# Changes to an antibody Fv directed at a Solirubrobacter cupin domain-containing protein

Target sequence: MTSFHRLDQLTPTQAFPGISFRHVHGEQLTFSVFELEPDAELPRHSHHNEQAGLCTRGSLTFSTADGDKEVGPGEIWMIPAHEEHGGRSGPDGATVVEVFAPAREDWPR

Starting Fv, numbered sequentially along each chain: VH: QVQLQQSGPELVRPGVSVKISCKGSGYTFKYHKMHWVKQSHAESLEWIGVIDPENGKKNYNQKFKDKATMTVDISSSTAYLELARLTSEDSAIYYCAREHEFQDFPAYWGQGTLVTVSS VL: DIVMTQTPKFLLVSAGDKVTITCKASQSVKFVLTWYQQKPGQSPKLLIYYATLRHTGVPDRFTGSGYGTDFTFTISTVQAEDLAVYFCQQGAEKPYTFGGGTKVEIK

Predicted complex (target, then binder):
Amino acid sequence: MTSFHRLDQLTPTQAFPGISFRHVHGEQLTFSVFELEPDAELPRHSHHNEQAGLCTRGSLTFSTADGDKEVGPGEIWMIPAHEEHGGRSGPDGATVVEVFAPAREDWPR
Amino acid sequence: QVQLQQSGPELVRPGVSVKISCKGSGYTFKYHKMHWVKQSHAESLEWIGVIDPENGKKNYNQKFKDKATMTVDISSSTAYLELARLTSEDSAIYYCAREHEFQDFPAYWGQGTLVTVSS
Amino acid sequence: DIVMTQTPKFLLVSAGDKVTITCKASQSVKFVLTWYQQKPGQSPKLLIYYATLRHTGVPDRFTGSGYGTDFTFTISTVQAEDLAVYFCQQGAEKPYTFGGGTKVEIK
């Protein structure tokens, strides 16, 4: 059954210092929106989920094996399952939409 | 709710091997890494290693590389720690611990398994 | 290996006192620093991860701070139930390593 949500009515969860998110679980995926404070650090990590993202505000610099890659509004990324990734938000922070498959059912509500 | 149930206490002779079990429930076992930690004294915790059940990848603390073997059985949702050629220095409480939701560190701990190596 | 130096080793305090425990890493671990509580006869329990974030259900009297090499754990108003050994642990570099523990007694 189709469900509808308002971002501002979802409970935020702090994932890392300076990084919070709001999310909705489906059966096969998790839809989420992350808010990153200016210069927030995302430690290198990995997970079993494939991850796709879109930047809607600000900037985020990914750490990759081939060096850094900065993304801004309108830019999209795909991260394969188990691939280690990290990053840092820019001086104005960032807002990013991220989708995970399979769903991240172990996230708190 | 994440729950980790470890096998019971072991009293063994020097030179014997022991295999400790850790059964996970309340989560999808293959999606989360399992850590093992040794506690020799109230103030002595040592990280033994971590195993990823989904792909079998392991990382050992070099100190334990020739002592400990980590394995998993996904069908029974059970992680195992085998300790070889036991000596009195291996007498300790051994914990399994599942990784945290956001990063790979010991977050949810089993009750511990006491291993006593008799003199 | 990163050496975690935890001080003090022992604290005897009265209920209502502020408890402060420090951990110093031999090299930077940024904010990848965890605090555990181990009550007598129990396994360790996660209190704080990433130096400052409380795990779900942890009372707000438990706080952590620090970045890099110097970290502080505080119980703002200690209660009788907080009698435990407290450990820090760095998770920035394998092998993960623990501090030597701080035994907190209430009296």

All structures were computed rather than measured, as was every judgment of whether a change raised, lowered or preserved binding.

## Heavy-chain D52E

Heavy-chain D52, in CDR-H2, only grazed target H82. Carrying D52E, the binder was predicted to bind the target more readily. E52 formed a hydrogen bond to H82, probably because the extra methylene brought its carboxylate within reach of the imidazole. Light-chain V32 also gained packing against target P43. This mutant became the working design.

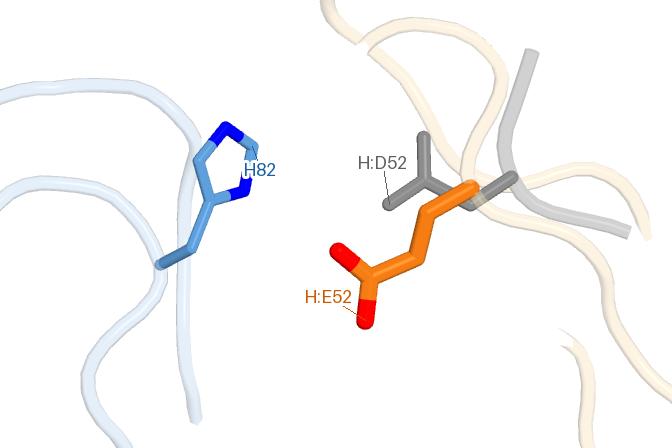
Heavy-chain D52E beside target H82, with the old side chain gray, the new one orange and target residues blue. Each close-up shows one of several predicted models, with close polar atoms joined by dashes; the text goes by what most predictions agree on, which may be fewer bonds.

## Heavy-chain T28Q and E101H, light-chain V32T

Heavy-chain T28 (CDR-H1) hydrogen-bonded to target E105. Heavy-chain E101 (CDR-H3) made a backbone hydrogen bond to target R104 and lay against D106, while light-chain V32 (CDR-L1) packed against target P43.

Predicted affinity was compromised, and the mutant was dropped. Q28 and T32 hardly reached their partners, and heavy-chain Y31 lost target P102. H101 hydrogen-bonded to target D106 and packed against it and P108, but gave up the R104 bond. The losses apparently outweighed the gains, though no single change could be blamed.

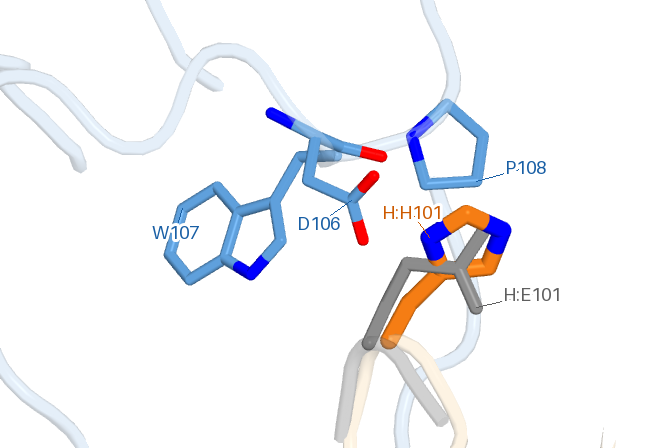
Heavy-chain E101H with target D106, W107 and P108.

## Light-chain F31Y

Light-chain F31, in CDR-L1, rested against target P17, E41 and P43. The F31Y variant was expected to be about as able to bind as the working design. Tyrosine kept this packing and added a hydrogen bond to the E41 backbone, whose benefit may have been offset by the cost of taking the hydroxyl out of water. F31 was retained.

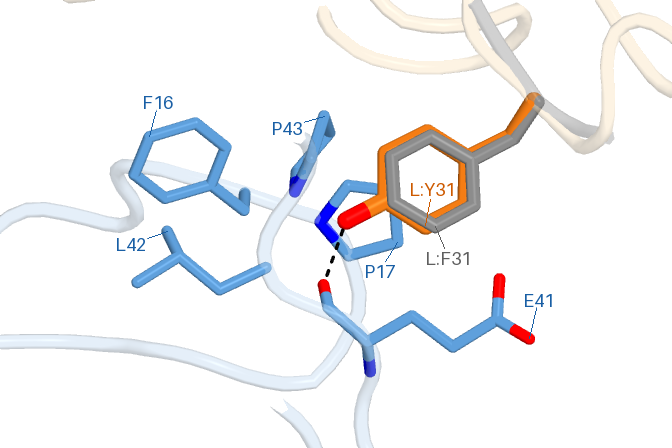
Light-chain F31Y with target F16, P17, E41, L42 and P43.

## Heavy-chain R98M, light-chain V32I

Heavy-chain R98, at the base of CDR-H3, formed a salt bridge with target D106, and light-chain V32 contacted target P43. Bearing R98M and V32I, the binder was predicted to bind less strongly, and neither was kept. I32 still met P43, but M98 made no lasting contact, and heavy-chain Y31 lost a backbone hydrogen bond to target H48. Removing the charge opposite D106 was the likelier cause, although it was not tested alone.

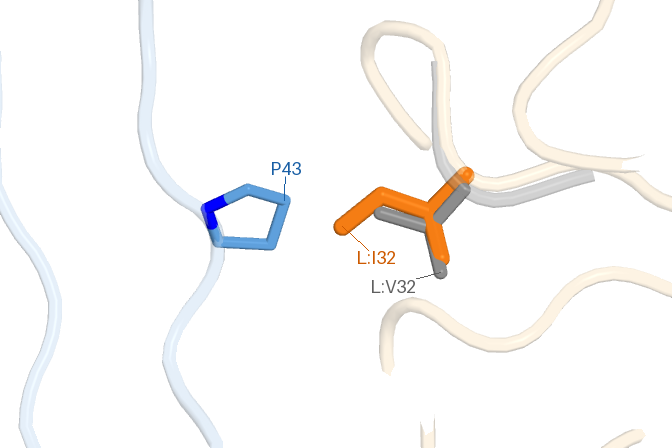
Light-chain V32I beside target P43.

## Light-chain F31V

The ring of light-chain F31 spanned target P17, E41 and P43. With valine in its place, the modelled binder engaged the target less readily. V31 merely brushed P43, suggesting that a short, branched side chain could not cover this patch. The working design kept F31.

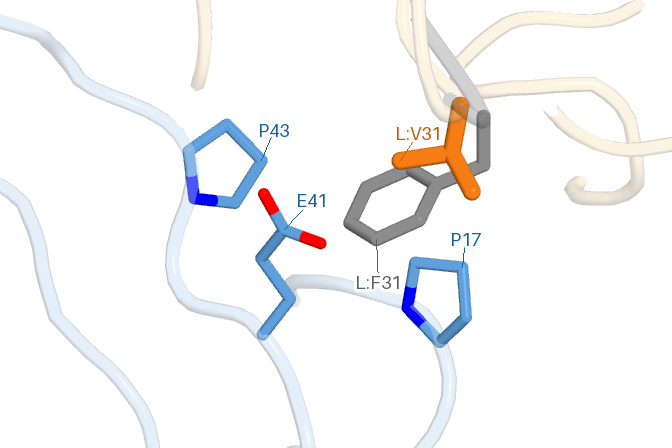
Light-chain F31V with target P17, E41 and P43.

## Heavy-chain Y31N and N55G, light-chain T52Y

Heavy-chain Y31 (CDR-H1) packed against target H48 and P102 and made a backbone hydrogen bond to H48. Heavy-chain N55 (CDR-H2) and light-chain T52 (CDR-L2) had only marginal contact with target H82 and P17, respectively.

Predicted affinity was severely compromised, and the mutant was discarded. It could not be placed reliably on the target, so its contacts were unknown. Loss of the Y31 ring was a plausible cause, but a more flexible CDR-H2 or crowding by Y52 could also have contributed.

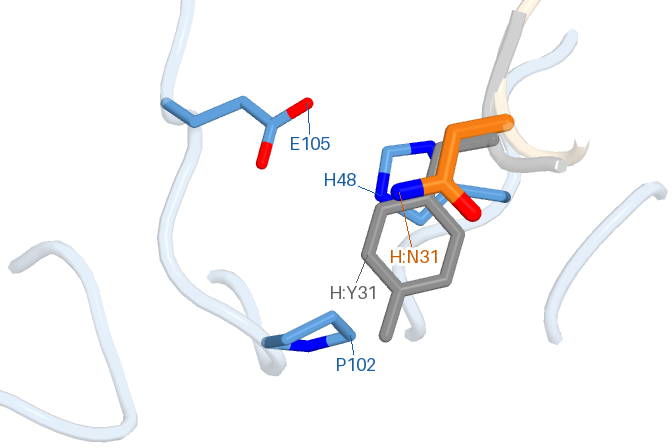
Heavy-chain Y31N with target H48, P102 and E105.

## Heavy-chain T28K, H32Q and E54S

Heavy-chain T28 and H32, both in CDR-H1, hydrogen-bonded to target E105. Heavy-chain E54, in CDR-H2, packed against target H82 and hydrogen-bonded to it.

The triple variant was predicted to be far less able to bind and was set aside. K28 formed a salt bridge with E105 and Q32 lay against target D106, but the original hydrogen bonds disappeared. S54 scarcely reached H82, and heavy-chain R98 lost its salt bridge to D106. The new charge pair seemed a poor substitute for this network.

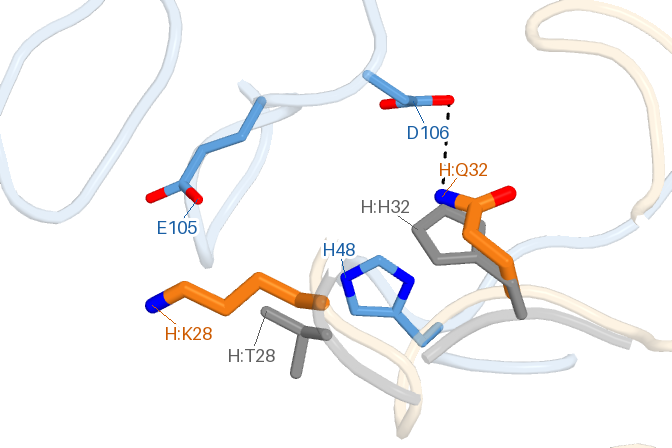
Heavy-chain H32Q and T28K with target H48, E105 and D106.

## Heavy-chain E54D, light-chain K30R

Heavy-chain E54 hydrogen-bonded to target H82, and light-chain K30 (CDR-L1) packed against target E41 in a salt bridge. Bearing E54D and K30R, the binder had essentially unchanged predicted binding strength. D54 kept its hold on H82, and R30 kept the salt bridge without the packing. Charge probably mattered more than exact shape at these sites. Neither change was adopted.

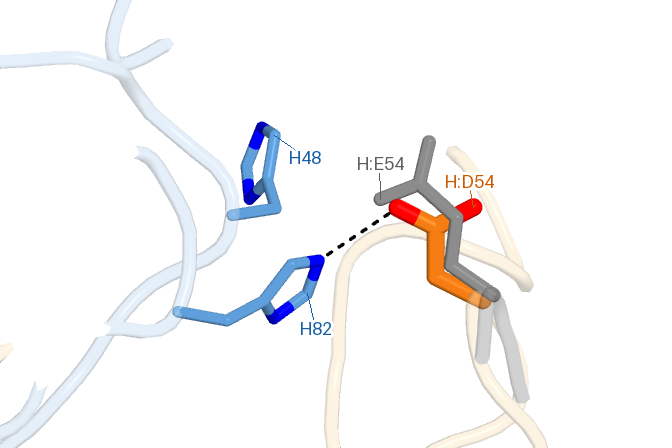
Heavy-chain E54D with target H48 and H82.

## Heavy-chain H32F and F102G

Heavy-chain H32 hydrogen-bonded to target E105, while heavy-chain F102, in CDR-H3, nestled against target A15, F16, F21 and W107. With H32F and F102G, the binder was predicted to bind more readily, and this became the working design.

F32 packed against target E105 and D106, and heavy-chain E101 gained a backbone hydrogen bond to D106. G102 gave up the hydrophobic cluster and only skimmed target H45, S46 and H47. Glycine may have let CDR-H3 settle better against the D106 loop, but the two changes could not be credited separately.

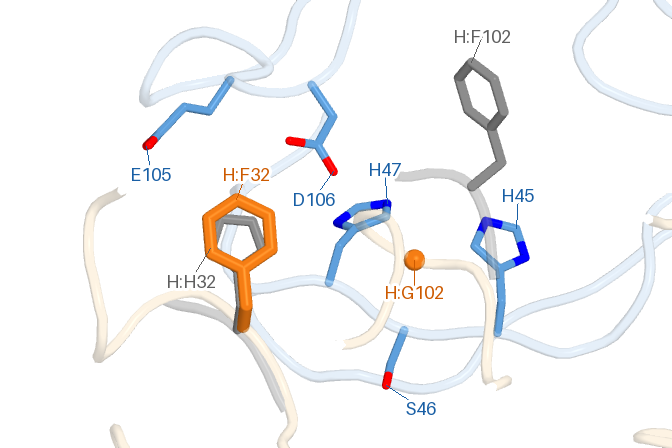
Heavy-chain F102G and H32F with target H45, S46, H47, E105 and D106, the old binder laid onto the new pose.

## Light-chain L53S

Light-chain L53, in CDR-L2, lay against Q14 and F16 on a target strand. Predicted affinity for L53S was compromised. Serine made no persistent contact, probably being too short and polar to cover the F16 ring. Leucine stayed.

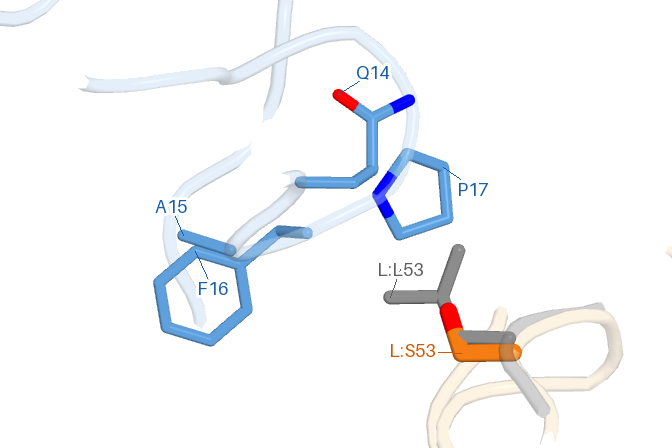
Light-chain L53S with target Q14, A15, F16 and P17.

## Heavy-chain G102F, light-chain V32A and A92Y

Heavy-chain G102 skimmed target H45 to H47, light-chain V32 contacted target P43, and light-chain A92 (CDR-L3) had no regular partner. The variant with G102F, V32A and A92Y was expected to be much less able to bind and was rejected.

F102 regained target A15, F16, F21 and W107, and heavy-chain Q103 met P43, but A32 and Y92 held nothing. Target D106 lost its salt bridge to heavy-chain R98 and its backbone bond from E101, and light-chain F31 slipped off target E41. Filling the hydrophobic site may have displaced more useful contacts, though the light-chain changes confounded this reading.

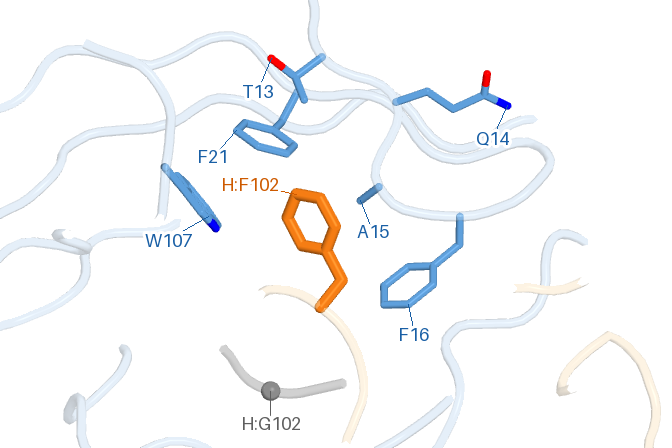
Heavy-chain G102F with target T13 to F16, F21 and W107, the old binder laid onto the new pose.

## Heavy-chain F32N and Q103V

Heavy-chain F32 packed against target E105 and D106, whereas heavy-chain Q103 (CDR-H3) had no stable contact. Bearing F32N and Q103V, the binder was predicted to bind far less strongly, and both were discarded.

N32 lost hold of the target, and V103 only grazed target F16. The backbone bonds from heavy-chain T28 and E101 to target E105 and R104 vanished, as did the R98 salt bridge to D106. A ring at position 32 may have braced this region, since the earlier glutamine mutant also lost that bridge, but neither change was tested alone.

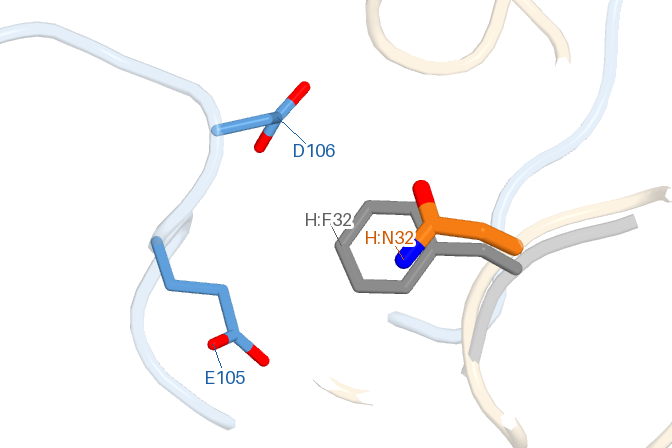
Heavy-chain F32N with target E105 and D106.

## Heavy-chain N55I and H100F, light-chain T52S

Heavy-chain N55, heavy-chain H100 (CDR-H3) and light-chain T52 made only glancing contact with target H82, D106 and P17, respectively. With all three changed, the binder was predicted to bind more readily, and the mutant became the working design.

I55 packed against H82, and heavy-chain K33 gained a hydrogen bond to the backbone of target S46. F100 and S52 remained peripheral. Nonpolar cover for the H82 ring was a plausible source of the gain, although it was not isolated.

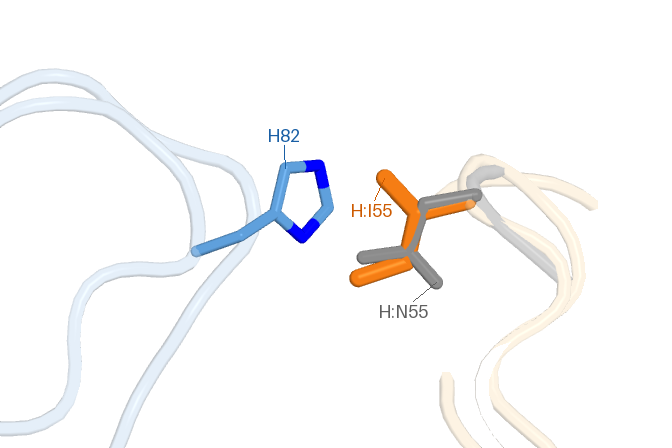
Heavy-chain N55I beside target H82.

## Light-chain F31L

Light-chain F31 now contacted target F16 as well as P17, E41 and P43. Predicted affinity for F31L was compromised, so F31 stayed. Leucine held only P17. Light-chain L53 also picked up P17, but light-chain V32 lost P43. Together with the valine and tyrosine mutants, this suggested that the site needed a broad aromatic face rather than hydrophobicity alone.

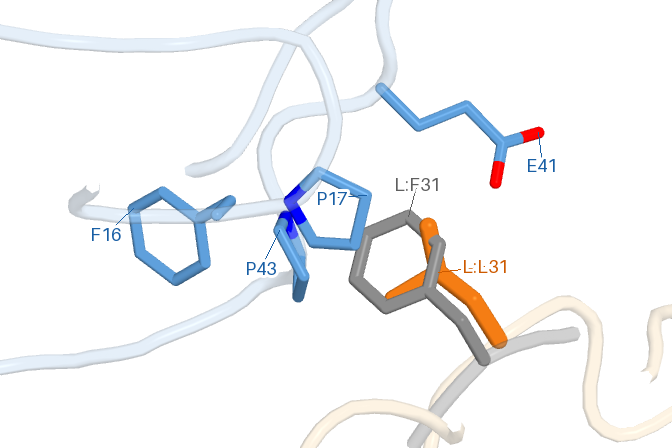
Light-chain F31L with target F16, P17, E41 and P43.

## Heavy-chain K33P and D104N, light-chain F31L

Heavy-chain K33 (CDR-H1) hydrogen-bonded to target S46, heavy-chain D104 (CDR-H3) had no consistent partner, and light-chain F31 covered target F16, P17, E41 and P43. This variant was predicted to be less able to bind and was not pursued.

P33, lacking a donor, lost S46, while N104 bonded to the backbone of target R44. L31 kept only P17 and P43. Because F31L alone was unfavorable, the effect of the heavy-chain changes remained unclear.

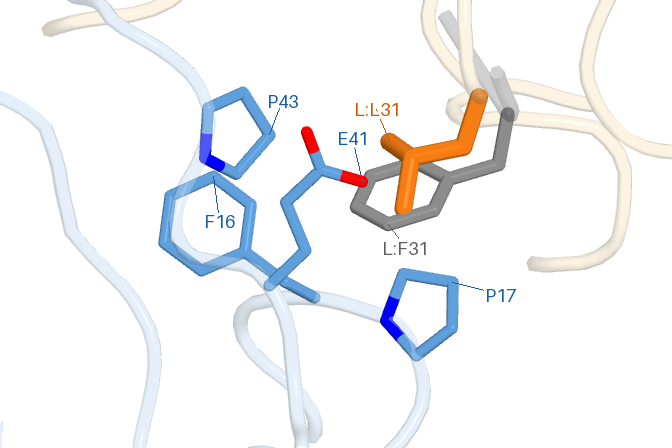
Light-chain F31L from the triple mutant, with target F16, P17, E41 and P43.

## Light-chain K30R and V32S

Light-chain K30 paired with target E41, and light-chain V32 packed against target P43. Bearing K30R and V32S, the binder had about the same predicted binding strength, and the working design stood. R30 preserved the salt bridge but approached the like-charged target R88. S32 lost P43, suggesting that this contact was dispensable and unlikely to explain the earlier losses in mutants changed at this position.

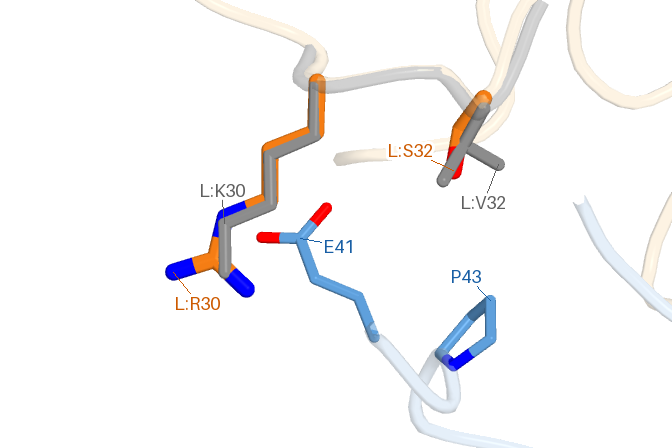
Light-chain K30R and V32S with target E41 and P43.

## Heavy-chain P106M, light-chain F31L

Heavy-chain P106 (CDR-H3) had no enduring target contact, while light-chain F31 spanned target F16, P17, E41 and P43. With P106M and F31L, the binder was predicted to bind less readily, and neither was kept. M106 found no partner, and L31 held only P17. The contacts mirrored those of F31L alone, which probably accounted for the decline.

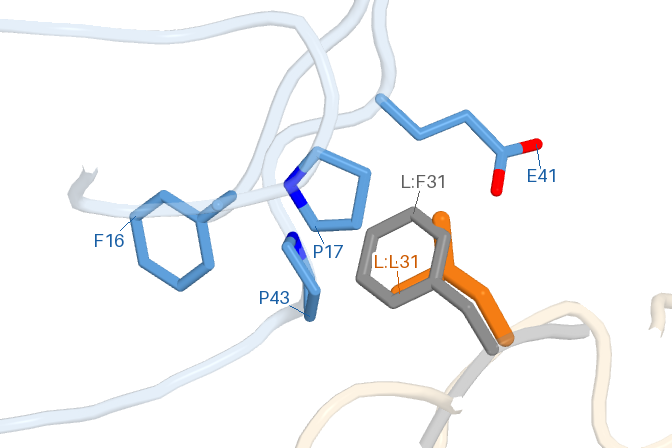
Light-chain F31L from the double mutant, with target F16, P17, E41 and P43.

## The final design

The best design carried heavy-chain H32F, D52E, N55I, H100F and F102G, with light-chain T52S. It was predicted to bind far better than the starting Fv, through a confidently modelled interface.

Final sequence: VH: QVQLQQSGPELVRPGVSVKISCKGSGYTFKYFKMHWVKQSHAESLEWIGVIEPEIGKKNYNQKFKDKATMTVDISSSTAYLELARLTSEDSAIYYCAREFEGQDFPAYWGQGTLVTVSS VL: DIVMTQTPKFLLVSAGDKVTITCKASQSVKFVLTWYQQKPGQSPKLLIYYASLRHTGVPDRFTGSGYGTDFTFTISTVQAEDLAVYFCQQGAEKPYTFGGGTKVEIK

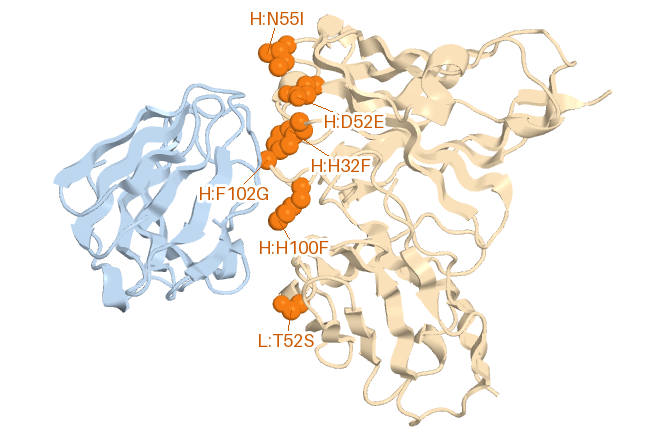
The final complex, with the target pale blue, the binder pale orange and side chains differing from the start as orange spheres.

## What the predictions favored

At the target's R104 to D106 loop, the predictions favored a network built from heavy-chain T28 as a hydrogen-bond donor, a ring at 32, a positive R98, and E101, which ended with backbone bonds and a salt bridge to R104. Every mutant that lost the bridge between R98 and target D106 fared worse. The better designs had glycine at heavy-chain 102, despite the hydrophobic contact this sacrificed.

Around target H82, the favored heavy-chain residues were E52, either acid at 54 and nonpolar I55. Heavy-chain Y31 covered target H48 and P102, and K33 bonded to S46. Among these heavy-chain preferences, only E52 was tested alone.

The target's Q14, F16, P17, E41 and P43 surface favored an aromatic ring at light-chain 31, the nonpolar bulk of L53, and lysine or arginine at 30 opposite E41. Light-chain Y50 and framework Y67 also contacted this surface but were never varied, while position 32 appeared tolerant.

The predictions argued against aliphatic residues at light-chain 31, a small polar residue at light-chain 53, and new contacts gained at the expense of the network around target E105 and D106.